Interviewer: The target is a CZB domain-containing protein from Aliarcobacter butzleri.

Target sequence: STIDDCKSCNVGKWMISCENNNEIFVKNEKWKLLKQTHKDVHQKMQEYITQNANKIENKILRQIASQIEDATMKFFDSLNDILYLESKNKK

Starting minibinder: MVPPEVREEMDRKLEESAEDSDETVLKLALEFFDEYLMPDGDGAVYRDAVSEFFRFLRRFIVRLRRR

Co-folded model of the target and the binder:
Amino acid sequence: STIDDCKSCNVGKWMISCENNNEIFVKNEKWKLLKQTHKDVHQKMQEYITQNANKIENKILRQIASQIEDATMKFFDSLNDILYLESKNKK
Amino acid sequence: MVPPEVREEMDRKLEESAEDSDETVLKLALEFFDEYLMPDGDGAVYRDAVSEFFRFLRRFIVRLRRR
């Protein structure tokens, strides 16, 4: 099982739509950061799934889980930055 | 405004899941994330969904520490 099948998410679809529509904020450096942090969240969740299946010790699993939380926080910070720019542009 | 029923269902599934079903729990979190995290939608719904996601993730981590 992989998290990759779950990556066809609304955020991913929204990002593709923004790029297809040539939205001004996709040229901002924060857009590149958003794409990276989104990818990081999925990669860390996959890392957890893989290591749990390999029966890695619980201490390491807890460390990976903390990294998922951190990656998610950075993702939402990046997303909020873009949504702020979007609101200023369109209104 | 994640409906209370959705929160209660997720809480119940987390409590019911065995430790070897961590993939299922994380997939549930992502499915909730997908359904309610709408970047081009209502801002109140978005902020509520973010809060609910972190709440769920925190509970998952607490469960791991009990192992």
């Amino acid at each position: 099982s992989t998290i990759d099948d779950c990556k066809s998410c609304n955020v991913g679809k929204w990002m593709i739509s923004c790029e297809n529509n040539n939205e001004i904020f996709v040229k901002n450096e924060k857009w590149k950061l958003l794409k990276q942090t989104h990818k990081d969240v999925h990669q860390k969740m996959q890392e957890y799934i893989t290591q749990n299946a390999n029966k890695i010790e619980n201490k390491i699993l807890r460390q990976i889980a903390s990294q998922i939380e951190d990656a998610t926080m950075k993702f939402f910070d990046s997303l909020n930055d873009i949504l702020y720019l979007e609101s200023k542009n369109k209104k | 405004m994640v409906p209370p029923e959705v929160r209660e269902e997720m809480d119940r599934k987390l409590e019911e899941s065995a430790e070897d079903s961590d993939e299922t729990v994380l997939k549930l979190a992502l499915e909730f994330f997908d359904e309610y995290l709408m970047p081009d939608g209502d801002g109140a719904v978005y902020r509520d969904a973010v809060s609910e996601f972190f709440r769920f993730l925190r509970r998952f981590i607490v469960r791991l520490r009990r192992r």

Designer: Every structure and outcome here is predicted, and none comes from a binding measurement.

Interviewer: The first trial changes the binder's phenylalanine 60 to methionine and leucine 64 to isoleucine. What happens?

Designer: It ranks far worse, so the starting design remains our reference. Both original residues, on helix 3, pack against target Tyr48, and Leu64 also meets target Arg62. The variant has no reliable placement, and either mutation could be responsible.

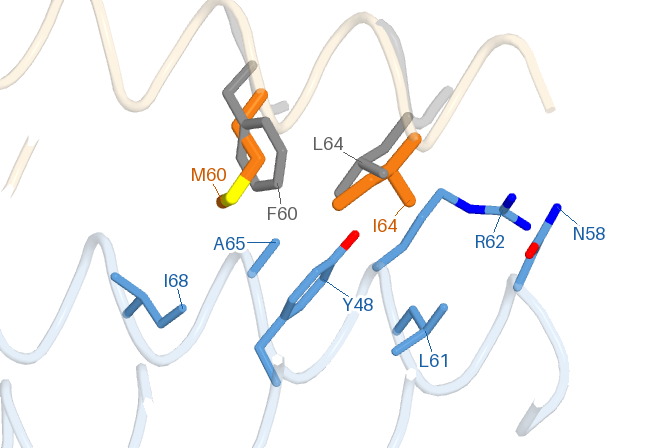
Phenylalanine 60 to methionine and leucine 64 to isoleucine near target Tyr48 and Arg62, with old side chains gray, new ones orange and target residues blue. Only one of the repeated predictions is pictured each time, with dashes for its possible hydrogen bonds; some don't hold up in repeat predictions, and the text doesn't count them.

Interviewer: What about arginine 67 to glutamine, at the binder's tail?

Designer: That is inferior by the score. Arg67 only grazes target Tyr48 and Asn58, yet with glutamine the binder's position becomes uncertain. Such faint contacts don't explain the loss.

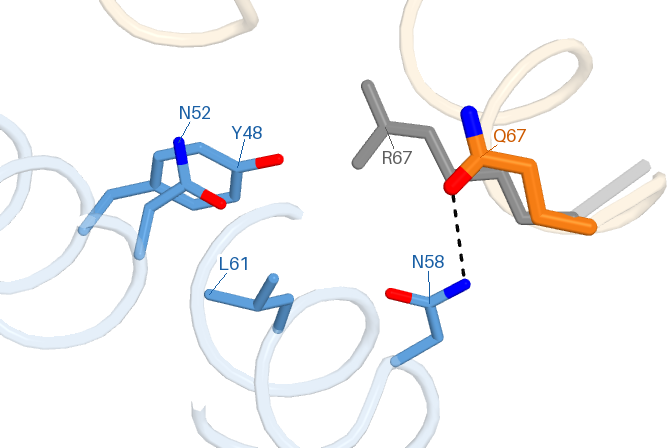
Arginine 67 to glutamine near target Tyr48 and Asn58.

Interviewer: And alanine 29 to leucine, in helix 2?

Designer: It ranks better and becomes the reference. Neither side chain keeps in contact with the target. Leucine may help the binder's own packing, but that is an inference.

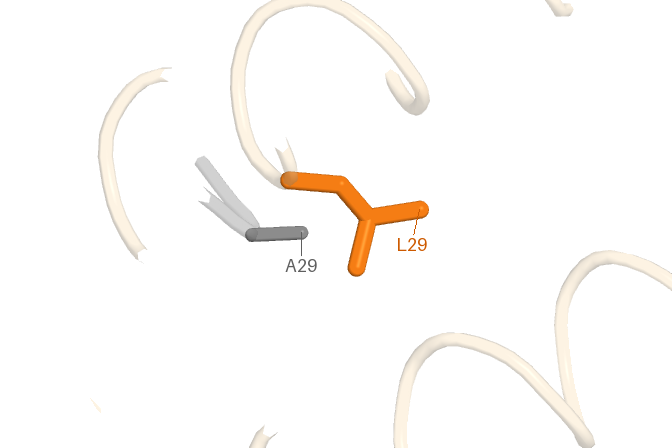
Alanine 29 to leucine, with no target residue close enough to draw.

Interviewer: Next come glutamate 23 to tyrosine and phenylalanine 33 to isoleucine, on the same helix.

Designer: The modelled interface deteriorates. Tyr23 keeps target Ile49 and adds Ser1, Thr2 and Ile3, with a hydrogen bond to the Thr2 backbone. But where Phe33 meets target His38, Val41, Phe75 and Phe76, isoleucine retains only Phe76. Losing the ring may outweigh the gains, though the mutations aren't separated.

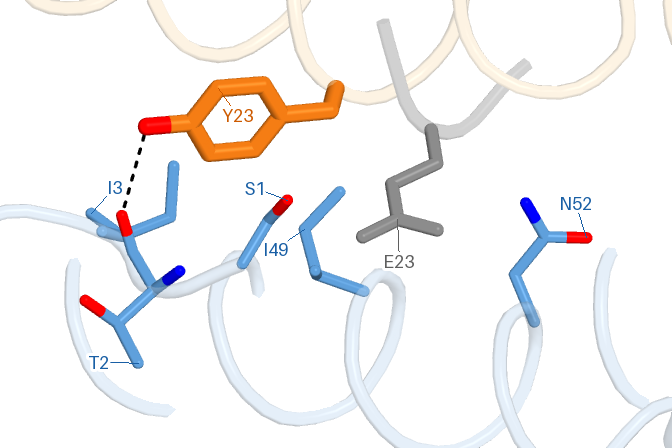
Glutamate 23 to tyrosine beside target Ser1, Thr2, Ile3 and Ile49.

Interviewer: How does leucine 26 to valine fare?

Designer: The modelled interaction gets stronger, and valine joins the reference. This helix 2 position still contacts target Met45 and Tyr48, but trades Ile68 for Ile49. Binder Leu30 also gains target His42. A side chain that branches near the backbone may fit this hydrophobic patch more comfortably.

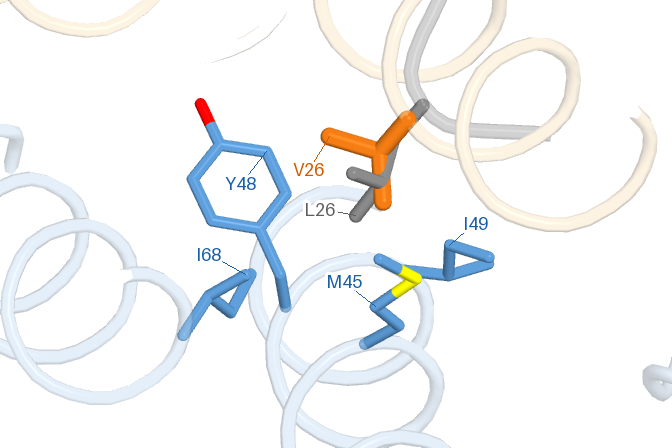
Leucine 26 to valine among target Met45, Tyr48, Ile49 and Ile68.

Interviewer: Arginine 65 to lysine, near the end of helix 3?

Designer: The ranking hardly moves, so arginine stays. It brushes target Arg62 and Ser66, while lysine brushes only Arg62. The swap preserves charge at a position that seems to contribute little.

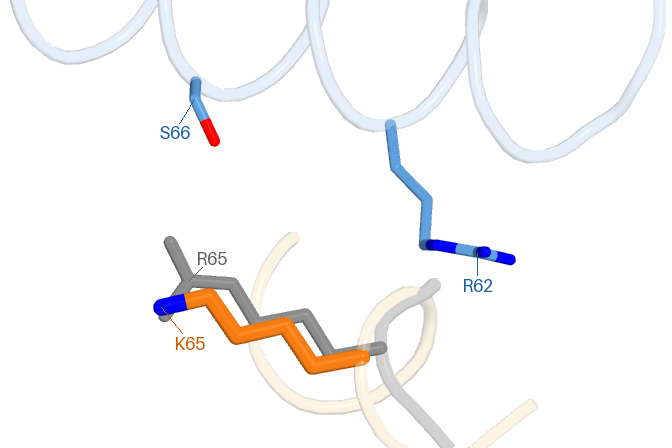
Arginine 65 to lysine near target Arg62 and Ser66.

Interviewer: What does leucine 37 to phenylalanine do in the loop after helix 2?

Designer: It is far inferior by the score. Leucine rests against target Phe76, whereas phenylalanine loses that contact and only skims target Val11, Phe75 and Leu79. The rigid ring probably can't settle where leucine does.

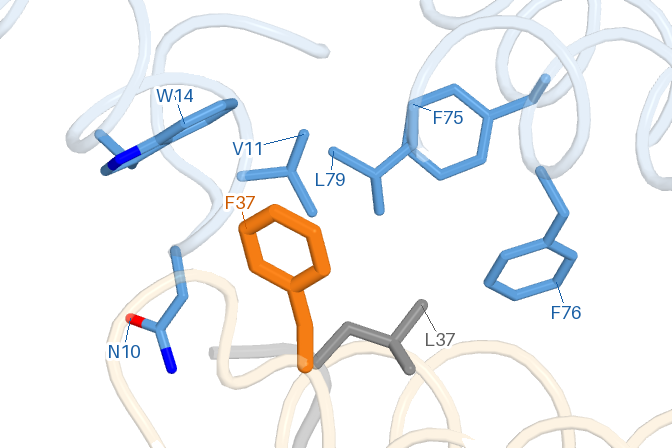
Leucine 37 to phenylalanine near target Val11, Phe75, Phe76 and Leu79.

Interviewer: On either side of it, take tyrosine 36 to tryptophan and methionine 38 to phenylalanine.

Designer: The pair ranks worse. Position 36 loses its light touch on target Asn10. Met38 packs against Asn10, while Phe38 makes a backbone hydrogen bond to it and reaches target Val11, Phe75, Phe76 and Leu79. However, binder Pro39 loses target Val11, Trp14 and Leu79, so the new ring may be displacing a useful neighbour.

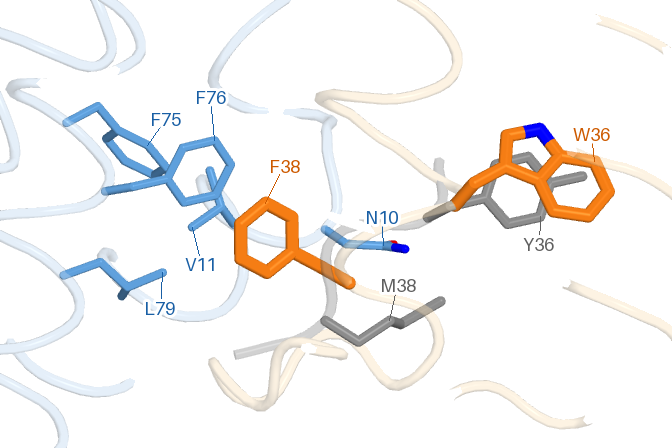
Tyrosine 36 to tryptophan and methionine 38 to phenylalanine near target Asn10, Val11, Phe75, Phe76 and Leu79.

Interviewer: And phenylalanine 33 to tyrosine by itself?

Designer: The modelled interaction gets much weaker. The ring still meets target His38, Val41 and Phe75 but loses Phe76, and binder Leu30 loses target His42. The added hydroxyl probably fits poorly in this largely nonpolar site, where it finds no hydrogen bond to the target.

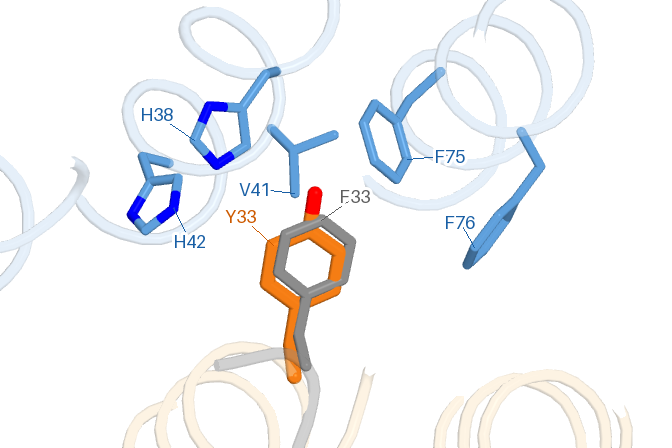
Phenylalanine 33 to tyrosine among target His38, Val41, His42, Phe75 and Phe76.

Interviewer: Suppose helix 2 gets leucine 30 to tyrosine and glutamate 35 to methionine.

Designer: The result is about level, and the reference stands. Tyr30 keeps leucine's contacts with target Ile3, His42 and Met45 and adds a hydrogen bond to target Asp4. Meanwhile position 35 loses its backbone hydrogen bond to target Asn10, and binder Asp34 ends up near the like-charged Asp4. Gains and losses may cancel.

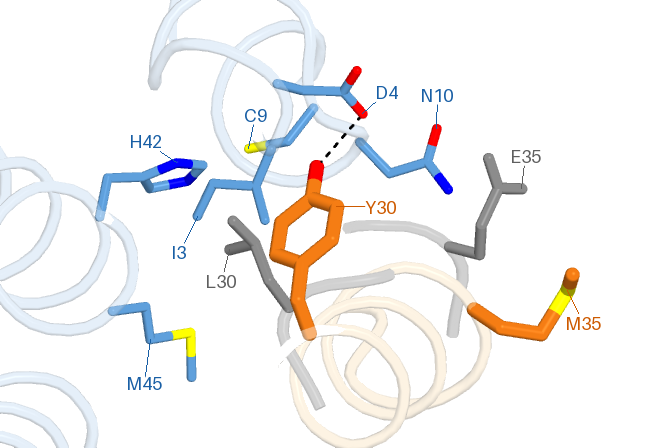
Leucine 30 to tyrosine and glutamate 35 to methionine near target Ile3, Asp4, Asn10, His42 and Met45.

Interviewer: What about arginine 58 to tyrosine, in helix 3?

Designer: It ranks much the same and isn't kept. Arginine forms a salt bridge with target Glu69, which tyrosine merely grazes. The bridge seems dispensable here, perhaps because water competes for both charges.

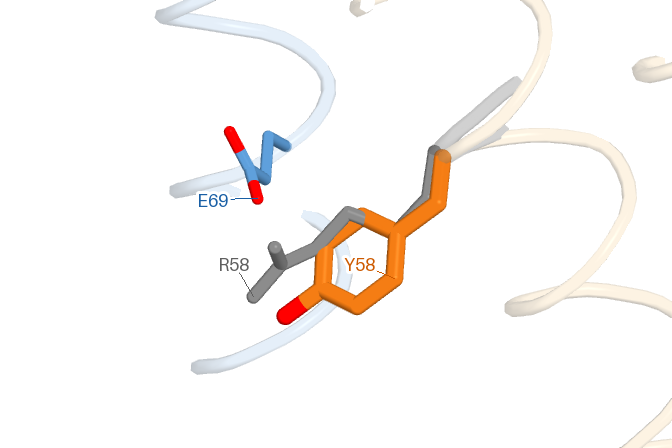
Arginine 58 to tyrosine beside target Glu69.

Interviewer: Now aspartate 22 to methionine, leucine 30 to glutamate and isoleucine 61 to aspartate together.

Designer: They rank far worse, with no dependable binding arrangement predicted. In the reference, Asp22 lies against target Tyr48, Leu30 against Ile3, His42 and Met45, and Ile61 against Glu69. Putting acids on a hydrophobic patch and beside a glutamate is plausibly costly, but no single mutation can be blamed.

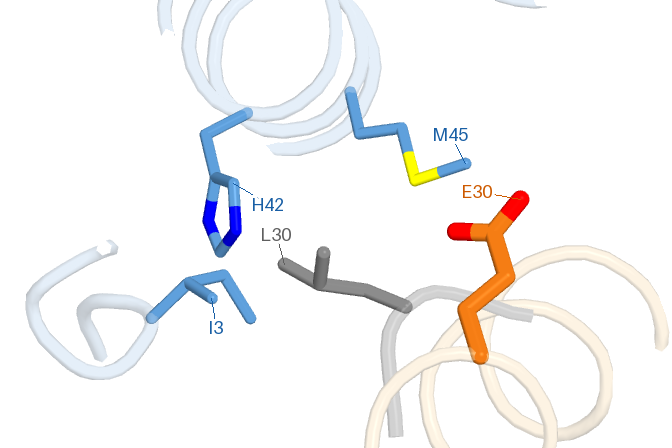
Leucine 30 to glutamate, laid onto the reference pose near target Ile3, His42 and Met45.

Interviewer: How about serine 17 to alanine, leucine 30 to tyrosine and valine 50 to isoleucine?

Designer: The modelled interface improves greatly, and all three enter the reference. Tyr30 again adds a hydrogen bond to target Asp4 while keeping leucine's packing. Ile50, in helix 3, contacts target Phe76 as valine does and may fill the space better. Position 17 makes no lasting target contact, though alanine could steady helix 1. Since tyrosine also appears in a neutral trial, the credit belongs to the combination.

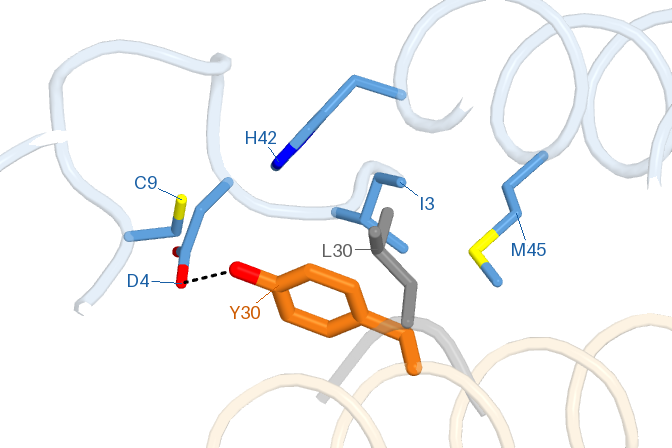
Leucine 30 to tyrosine near target Ile3, Asp4, His42 and Met45.

Interviewer: Then methionine 38 to lysine and phenylalanine 54 to asparagine?

Designer: This pair is superior by the score and is carried forward. Lys38 has only a glancing contact with target Asn10, where methionine packs. Phe54 covers target Glu69, Thr72, Met73 and Phe76, while asparagine just brushes Phe76. Binder Phe53 gains contact with Phe76, perhaps having more room, but the contacts don't fully explain the improvement.

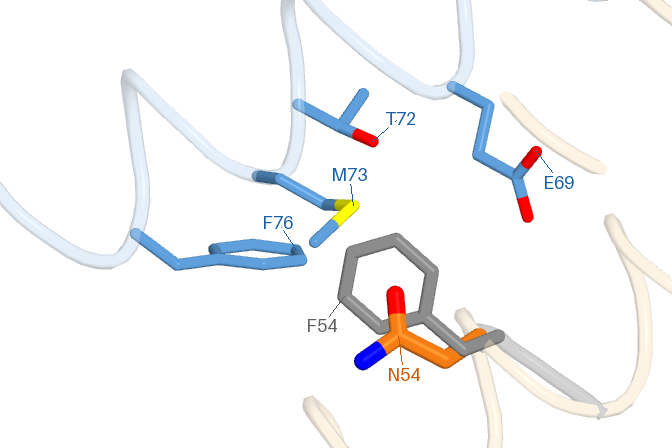
Phenylalanine 54 to asparagine near target Glu69, Thr72, Met73 and Phe76.

Interviewer: What follows from tyrosine 30 to methionine with tyrosine 46 to alanine?

Designer: The modelled interaction gets weaker. Met30 keeps target Ile3, His42 and Met45 but loses Asp4. In helix 3, Tyr46 packs against target Leu79 and Leu83 and hydrogen-bonds to Asn80, whereas alanine scarcely reaches Leu83. Each tyrosine combines packing with a polar contact, and either loss could matter.

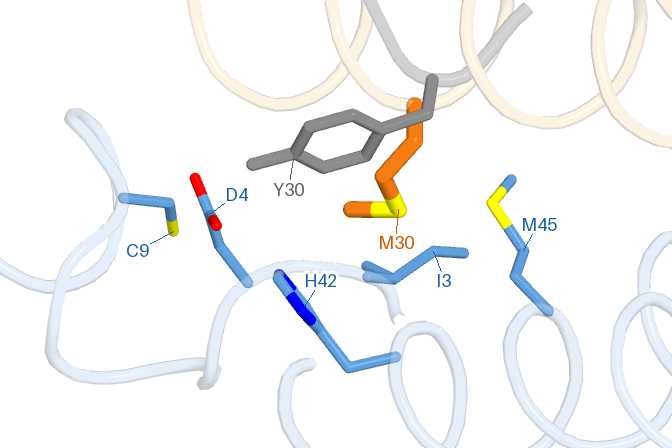
Tyrosine 30 to methionine near target Ile3, Asp4, His42 and Met45.

Interviewer: Valine 26 to isoleucine?

Designer: There is no real change in rank, so valine remains. Both contact target Met45, Tyr48 and Ile49. Both also branch near the backbone, unlike leucine, which suggests that shape matters more than size here.

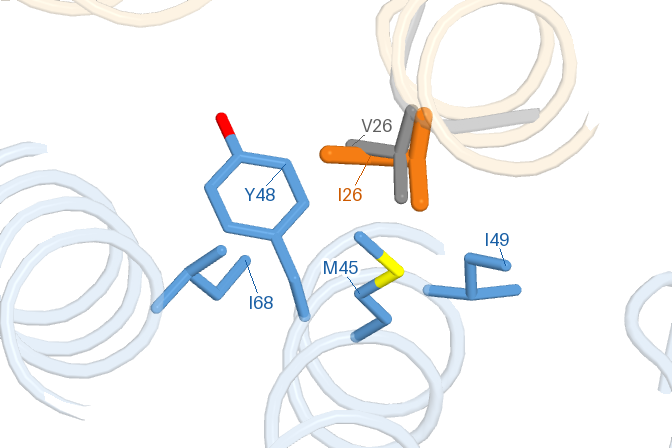
Valine 26 to isoleucine among target Met45, Tyr48 and Ile49.

Interviewer: Consider glutamate 23 to arginine, phenylalanine 33 to tryptophan and phenylalanine 53 to valine.

Designer: The modelled interface deteriorates sharply. Arg23 keeps target Ile49 but loses the hydrogen bond to Ser1. Trp33 retains target Val41, Phe75 and Phe76 and adds Thr72, while Val53 gives up Met45 and Thr72, holding only Phe76. Enlarging one central ring apparently doesn't make up for removing the other, although arginine may share the blame.

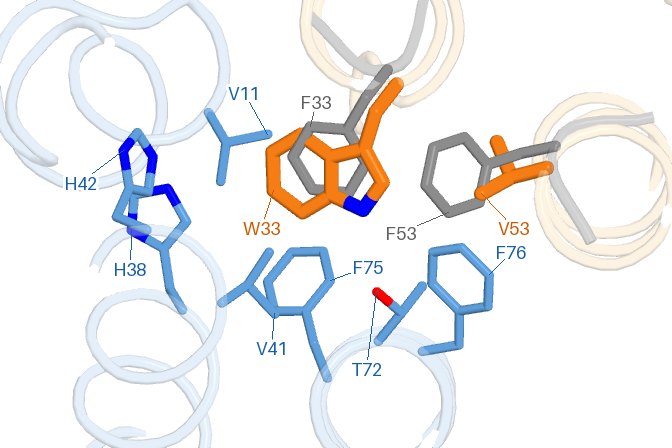
Phenylalanine 33 to tryptophan and phenylalanine 53 to valine near target Val41, Thr72, Phe75 and Phe76.

Interviewer: And glutamate 23 to arginine with isoleucine 50 to leucine and arginine 58 to leucine?

Designer: That ranks far worse, and the binder's placement is unresolved. The original residues contact target Ser1 and Ile49, Phe76, and Glu69 respectively. Losing the Glu69 salt bridge is tolerated with tyrosine, so the charge reversal at 23 or the new shape at 50 may matter more, but neither is isolated.

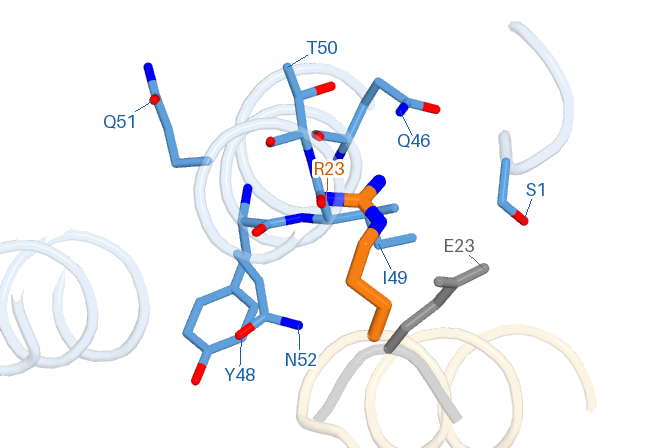
Glutamate 23 to arginine, laid onto the reference pose near target Ser1, Tyr48 and Ile49.

Interviewer: What about arginine 67 to histidine?

Designer: It is inferior by the score. Arginine lightly touches target Tyr48, Asn58, Leu61 and Arg62, and histidine only Asn58 and Arg62. Glutamine also ranks worse here, so arginine's length or charge may help in a way the contacts don't reveal.

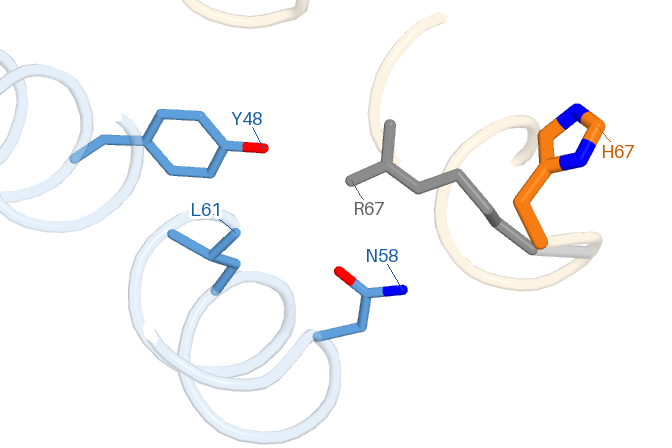
Arginine 67 to histidine near target Tyr48, Asn58 and Leu61.

Interviewer: Which design is best overall?

Designer: The reference that gains Lys38 and Asn54, and already carries Ala17, Val26, Leu29, Tyr30 and Ile50. It ranks far better than the start, and its interface is predicted with confidence.

Final sequence: MVPPEVREEMDRKLEEAAEDSDETVVKLLYEFFDEYLKPDGDGAVYRDAISEFNRFLRRFIVRLRRR

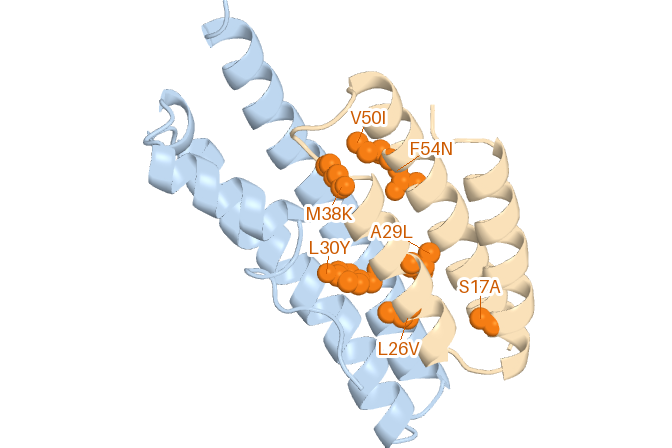
The whole final complex, with the target pale blue, the binder pale orange and side chains that differ from the start as orange spheres.

Interviewer: So what does this target want from a binder?

Designer: The predictions favor a closely fitted hydrophobic centre around target Met45, Phe75 and Phe76. On the binder, that means phenylalanine at 33 and leucine at 37, the clearest preferences, supported by Phe53 and Ile50. Valine or isoleucine suits position 26, against target Met45, Tyr48 and Ile49.

Around that centre, the favored design has tyrosines at 30 and 46 that pack while hydrogen-bonding to target Asp4 and Asn80. Binder Pro39 rests on target Trp14, Leu79 and Leu83, and Phe60 and Leu64 cover target Tyr48. Evidence for these comes from combined mutations or contacts alone. Leu29 and Arg67 are favored despite little or no direct contact, while 38 and 54 can be polar and 58 and 65 allow some variation.

The predictions argue against a hydroxyl on the binder's ring at 33 or an aromatic at 37. Less certainly, they disfavor shrinking the central phenylalanines, acids at 30 and 61, arginine at 23, and extra bulk that displaces the loop.